# Tuning a minibinder against a Naegleria acyl carrier protein

The target is an acyl carrier protein from Naegleria, and the binder is a 92-residue miniprotein.

Target sequence: MLNRLARASRGIHHQISTPLIINQTRFYSNSPSYPKNVIEQKVIEILTKHDNIKTTPTGTSHLVKDLGLDSLDSAEIIHEVENEFVLEINDDVAFQLQSVPQIVEFVYKETHHH

Starting binder: SLNITYPGEYELKNPPPNDEEKLKEKIKETNFNDLSEEEMVEKLKEIFYNMGPEEVEAEIIYKGERLKVRFYYSIKEKDGKLYYRYLIRIRR

Structure prediction before any mutation:
Amino acid sequence: MLNRLARASRGIHHQISTPLIINQTRFYSNSPSYPKNVIEQKVIEILTKHDNIKTTPTGTSHLVKDLGLDSLDSAEIIHEVENEFVLEINDDVAFQLQSVPQIVEFVYKETHHH
Amino acid sequence: SLNITYPGEYELKNPPPNDEEKLKEKIKETNFNDLSEEEMVEKLKEIFYNMGPEEVEAEIIYKGERLKVRFYYSIKEKDGKLYYRYLIRIRR
């Protein structure tokens, strides 16, 4: 069967999206067991680099209320957190991570449980 | 496990429609099994862009696996122009 679904263009220019990320070939990396202050610093760095940040993030920032992010922005932030700490965050959990402290606490628990 | 996150942005001349019922119908009509991962993502972008609400989840069958697809989009204005931003997450 030919894949004959036509690409429908409605006067929209498709930007080349980021490359499709295929499952990793990375070797062992245990470095994600950081103390909370390091996790917080890394989370703040992720937020600071995000294009749609309205204000300077801090260790107490709420993603929506303080930083002005929408649900797409929040999902992008969580994806960057997954990459930084080598985690897979279930979507139901990701929706509950609405602030820097909540993200830091979650990452700490996930990277330090035995 | 399959874990794809695929962001993008481009200028819009018109807002996309917002019809979740049509989105679900289009997903059901589409056979993803013969597509590469890149082709599957491109097809999902076309389906979601034209028909989806700002956030929706659907399930697809891809090469014998049931995958959850979550699509986010937002429209923002910069310098008097509208931009469509989107994110597709595909997970088991």

The site centres on the target's helical stretch from S71 to E82, along with nearby D91 and F95, and mixes hydrophobic and acidic side chains. All structures and binding effects here are computed, not measured, and could be mistaken.

Each candidate is made from the parent, the best design so far, and is discarded unless it improves on it. Residues are the binder's unless labelled as the target's.

## Candidate 1

Q: K43 in helix 2 has no steady contact, and S74 in strand 3 hydrogen-bonds to target D70. Does K43M + S74L improve predicted affinity?

A: No, predicted affinity drops, and no reliable pose emerges. Leucine cannot make serine's hydrogen bond, which may explain the loss, though K43M could contribute.

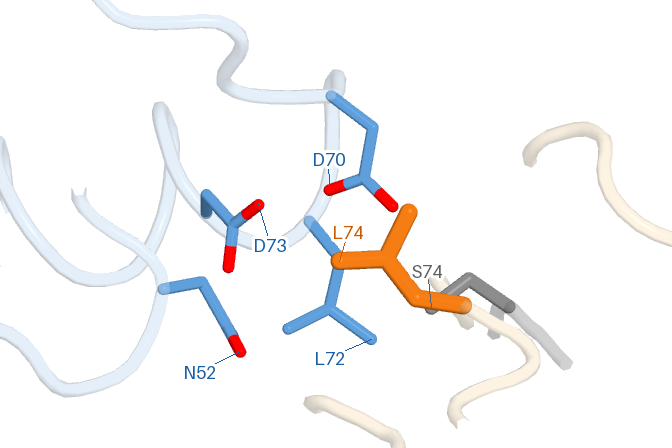
S74L overlaid on the parent's pose near target D70 and L72, with the old side chain gray, the new one orange and target residues blue. In every panel, a dashed line is a polar contact in that particular model; the description keeps to bonds found in a majority of the models.

## Candidate 2

Q: Loop residue K13 grazes target G11, while L87 in strand 4 packs against target L72, A75 and E76. Does K13N + L87K give the target a stronger predicted partner?

A: No, a far weaker one in the model, with no dependable pose. The likelier cause is a charge placed on a largely hydrophobic patch.

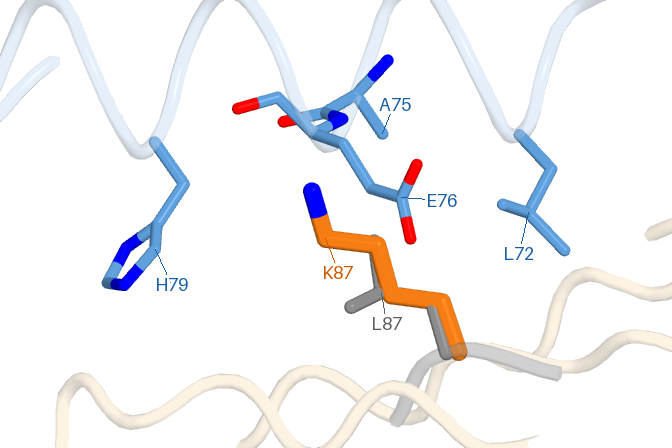
L87K overlaid on the parent's pose beside target L72, A75 and E76.

## Candidate 3

Q: In strand 4, R89 forms salt bridges with target E82 and D91, and R91 pairs with target E82 and hydrogen-bonds to the target's I89 backbone. Does R89W + R91K weaken or strengthen the modelled association?

A: It weakens it, and the predicted pose becomes uncertain. Tryptophan is uncharged and lysine has fewer hydrogen-bond donors than arginine, so either may suit this acidic corner less well.

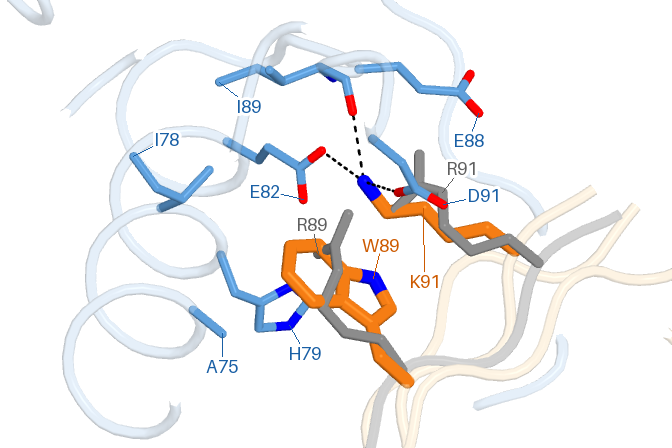
R89W + R91K near target E82, I89 and D91.

## Candidate 4

Q: Neither E9 in strand 1 nor E42 in helix 2 steadily touches the target. Is E9P + E42Y worth synthesizing for tighter binding?

A: Probably not; predicted binding looks unchanged. Neither new residue finds a steady contact. The pose shifts, adding S74 packing on target L72 and a K76 salt bridge to target D70, while T5 loses target H79 and L87 loses target E76. These changes may cancel.

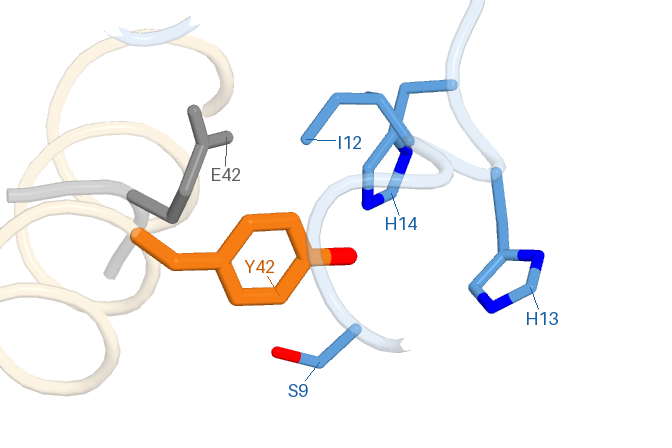
E42Y near target I12 and H13, with the parent overlaid on the new pose.

## Candidate 5

Q: E9 has no steady contact, Y10 in strand 1 rests on target H13, and K76 in strand 3 hydrogen-bonds to target N52. Does predicted binding rise after E9Q + Y10I + K76R?

A: Yes, it is predicted to rise, and this becomes the parent. In a different pose, Q9 and I10 lack steady contacts, while R76 packs against target N52 and forms salt bridges with target D70 and D73. Arginine's broad charged tip plausibly suits these acids, though its effect is not isolated.

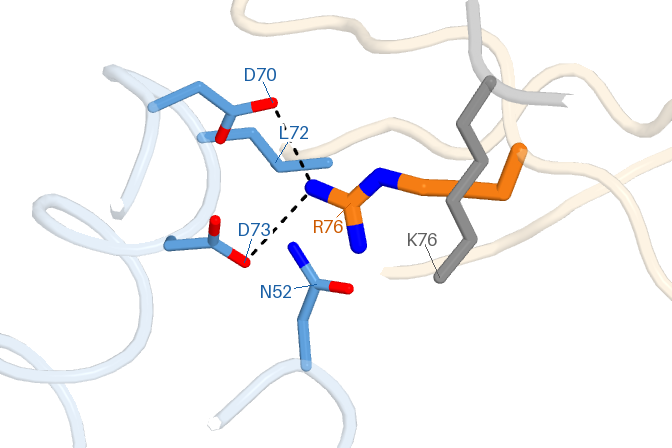
K76R beside target N52, D70 and D73.

## Candidate 6

Q: K45 in helix 2 makes no steady contact, and Y86 in strand 4 brushes target L72. Does K45R + Y86F improve predicted affinity?

A: Yes, predicted affinity improves greatly, and both substitutions are kept. R45 only grazes target Q15, and F86 still just brushes target L72. The pose shifts and E55 gains a hydrogen bond to target S71, but the contacts hardly explain so large a gain.

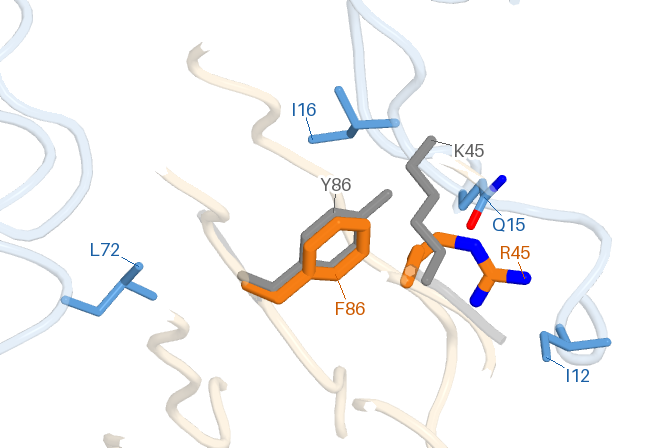
K45R + Y86F near target Q15 and L72, with the parent overlaid on the new pose.

## Candidate 7

Q: I4 in strand 1 lightly touches target L20, as K68 in strand 3 does target D92. Does I4R + K68R make a stronger predicted partner?

A: No, the model gives a weaker one. The pose moves and neither arginine finds a steady contact, leaving the cause unclear.

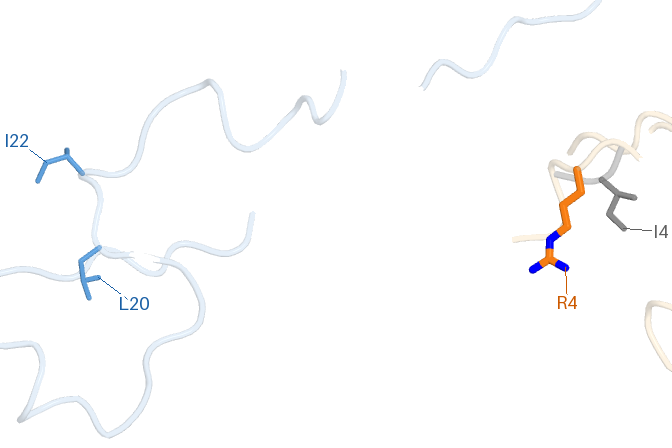
I4R near target L20 and I22.

## Candidate 8

Q: Q9 now skims target H14 and Q15. R85 in strand 4 forms salt bridges with target D51 and E76 and packs against target L72. Does Q9E + R85A weaken or strengthen the modelled association?

A: The prediction is that it weakens it. E9 has no steady contact and A85 only grazes target L72. In the shifted pose R76 picks up target L72 and E76, apparently without making up for R85's lost charge and reach.

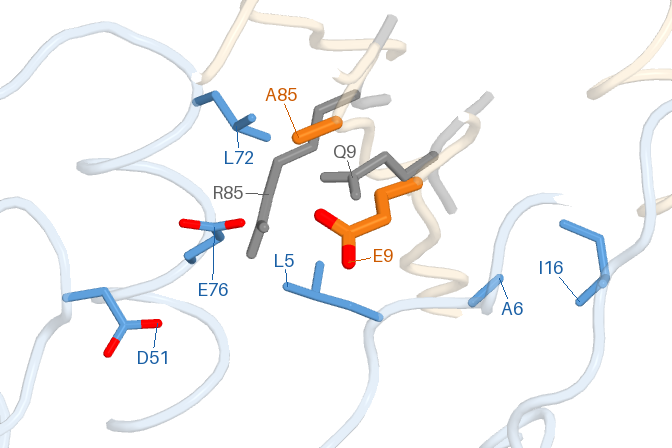
Q9E + R85A with target I16, D51, L72 and E76.

## Candidate 9

Q: R45 grazes target Q15, K81 in strand 4 has no steady contact, and L87 sits against target A75 and E76. Is R45K + K81F + L87I worth synthesizing?

A: No, it is predicted to bind much worse. The pose shifts, and K45 and F81 make no steady contact. I87 reaches target L72 and H79 as well as A75 and E76, so wider contact need not mean a better design. The cause is unresolved.

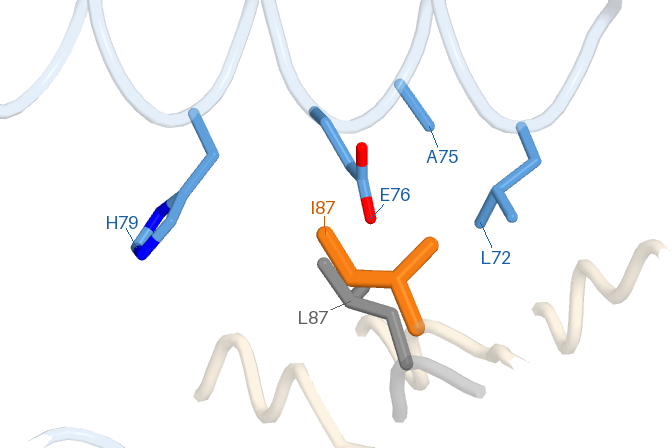
L87I against target L72, A75, E76 and H79.

## Candidate 10

Q: R45 grazes target Q15, and E55 in strand 2 hydrogen-bonds to target S71. Does predicted binding rise after R45N + E55D?

A: No, it falls in the model. N45 has no steady contact, and D55 merely brushes target S71 and F95, perhaps being too short for the hydrogen bond. The shifted pose also takes N3 off target E88 and breaks R89's hydrogen bond to the target's I89 backbone.

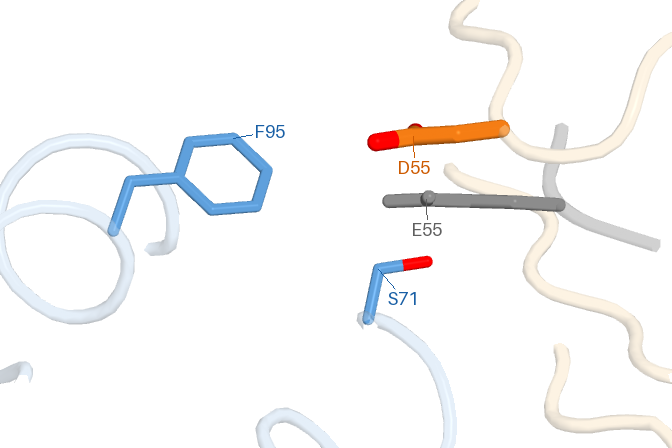
E55D beside target S71 and F95.

## Candidate 11

Q: In strand 1, P7 skims target T18 and I10 now packs against target Q15. Does P7Q + I10Y improve predicted affinity?

A: Yes, predicted affinity improves, making this the parent. The pose shifts, with Q7 lightly touching target R7, E76 and H79, and the restored Y10 brushing target R4. Removing proline may let the strand settle better, but such faint contacts prove little.

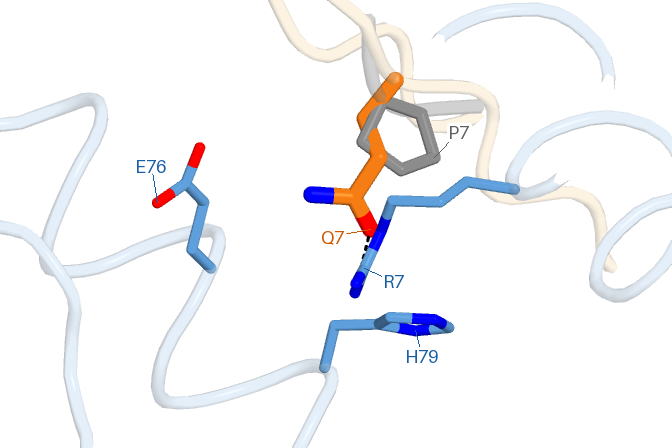
P7Q near target R7, E76 and H79, with the parent overlaid on the new pose.

## Candidate 12

Q: Q7 and Y10 make those light contacts, while R70 in strand 3 packs against target D91 and F95. Does Q7M + Y10R + R70M make a stronger predicted partner?

A: No, a weaker one is predicted. M7 packs against target E76 and H79, but R10 has no steady contact, M70 keeps only target D91, and N3 stops packing on target E88 as the pose moves. Losing target F95 and a positive charge near target D91 may outweigh the new packing.

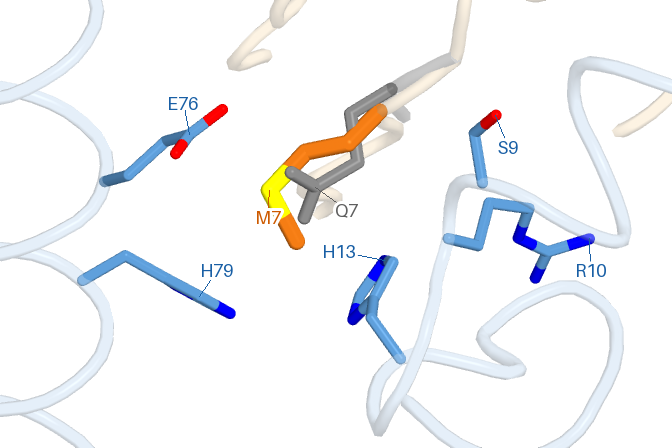
Q7M beside target E76 and H79, with the parent overlaid on the new pose.

## Candidate 13

Q: Y10 brushes target R4, E37 in helix 2 has no steady contact, and R85 holds target D51, L72 and E76. Does Y10I + E37I + R85A weaken or strengthen the modelled association?

A: It weakens the predicted association. I10 has no steady contact, I37 packs against target R10, and A85 just grazes target L72. R76 again picks up target L72 and E76. The echo of candidate 8 points to R85's lost salt bridges.

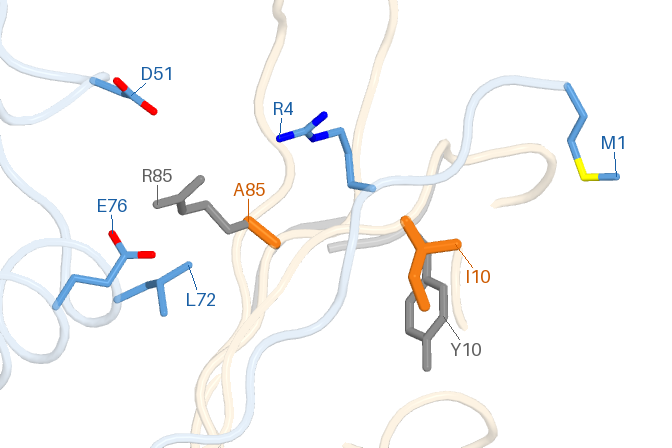
Y10I + R85A with target R4, D51, L72 and E76.

## Candidate 14

Q: Loop residue N3 packs against and hydrogen-bonds to target E88. Y72 in strand 3 lies across target S71, L72, A75 and F95. Is N3Q + Y72R worth synthesizing?

A: No, predicted binding is far worse, with no trustworthy pose. Arginine probably replaces an aromatic ring poorly on this mostly hydrophobic patch, although N3Q may share the blame.

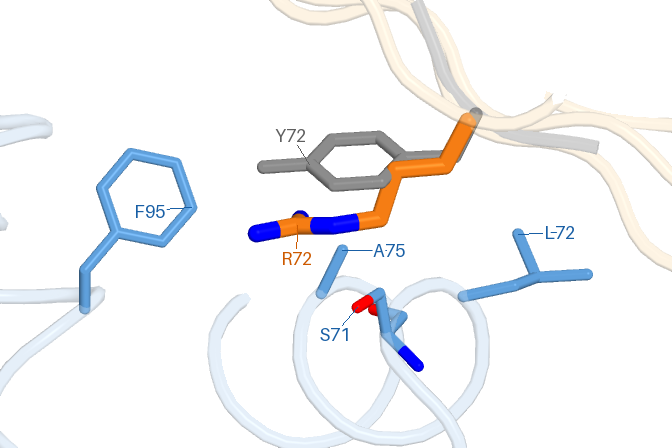
Y72R overlaid on the parent's pose by target S71, L72, A75 and F95.

## Candidate 15

Q: E42 grazes target R4, R45 sits close to that same positive charge, and L87 packs against target A75 and E76. Does predicted binding rise after E42I + R45E + L87A?

A: No, it is predicted to fall. I42 has no steady contact, E45 rests on target H13, and A87 only brushes target L72. The pose shifts and N3 loses its hydrogen bond to target E88. Lost leucine packing may outweigh any relief from charge repulsion.

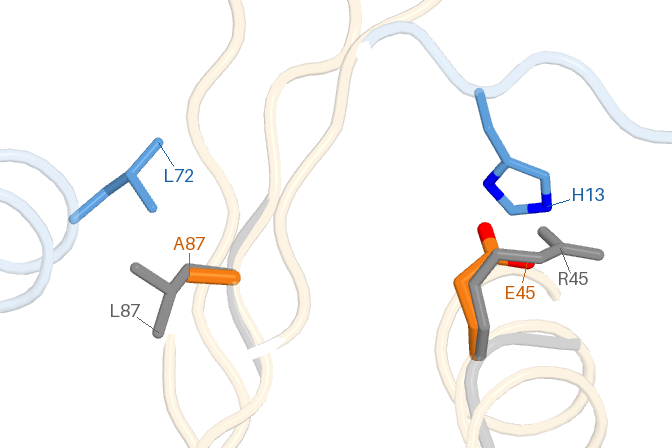
R45E + L87A near target H13 and L72, with the parent overlaid on the new pose.

## Candidate 16

Q: Q7 skims target R7, E76 and H79, E55 hydrogen-bonds to target S71, and I61 in strand 2 has no steady contact. Does Q7P + E55G + I61E improve predicted affinity?

A: No, predicted affinity drops sharply. P7 packs against target I21 in a shifted pose, and G55 and E61 lack steady contacts. The missing hydrogen bond may matter, and proline and glycine can also unsettle strands.

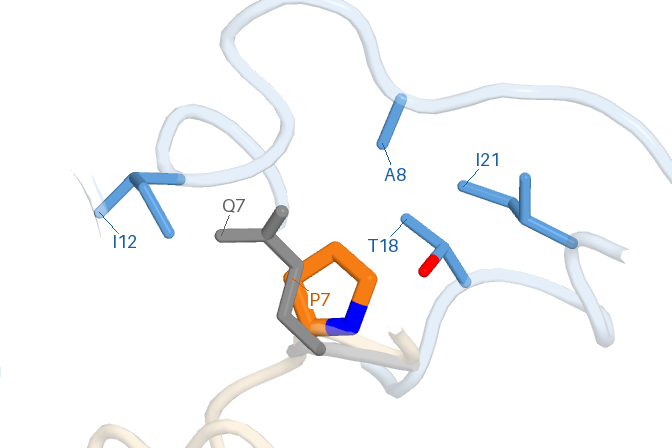
Q7P near target T18 and I21, with the parent overlaid on the new pose.

## What the predictions favor

The best design is candidate 11, carrying P7Q + E9Q + K45R + K76R + Y86F. It is predicted to bind far better than the start, with a confidently modelled interface.

Final binder: SLNITYQGQYELKNPPPNDEEKLKEKIKETNFNDLSEEEMVEKLREIFYNMGPEEVEAEIIYKGERLKVRFYYSIREKDGKLYYRFLIRIRR

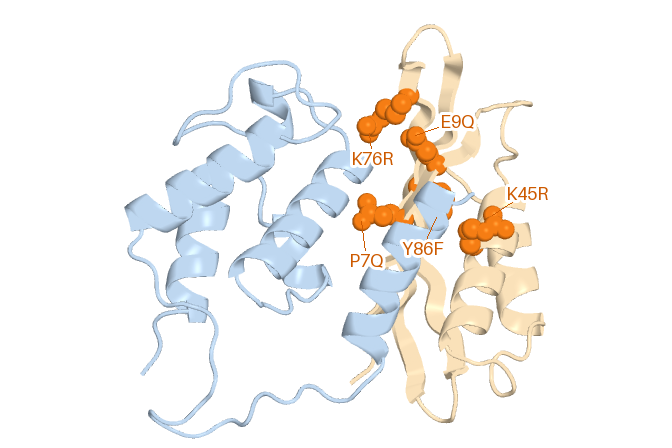
The final complex, with the target pale blue, the binder pale orange and the side chains changed from the start as orange spheres.

Substitutions always came in groups, so each preference is an inference. The predictions favor a hydrophobic centre, with aromatic Y72 over target L72, A75 and F95, and L87 against target A75 and E76. Around it they favor arginines: R76 for target D70 and D73, R85 for target D51 and E76, R89 and R91 for target E82, and R70 beside target D91 and F95. Polar side chains complete the rim, with N3, T5, E55 and S74 hydrogen-bonding to target E88, H79, S71 and D70 respectively. R45 and F86 are worth keeping, though their benefit is unexplained.

The predictions argue against putting charge in the hydrophobic centre, replacing L87 even with isoleucine, shortening E55 or R85, and adding arginines that have no acid to pair with.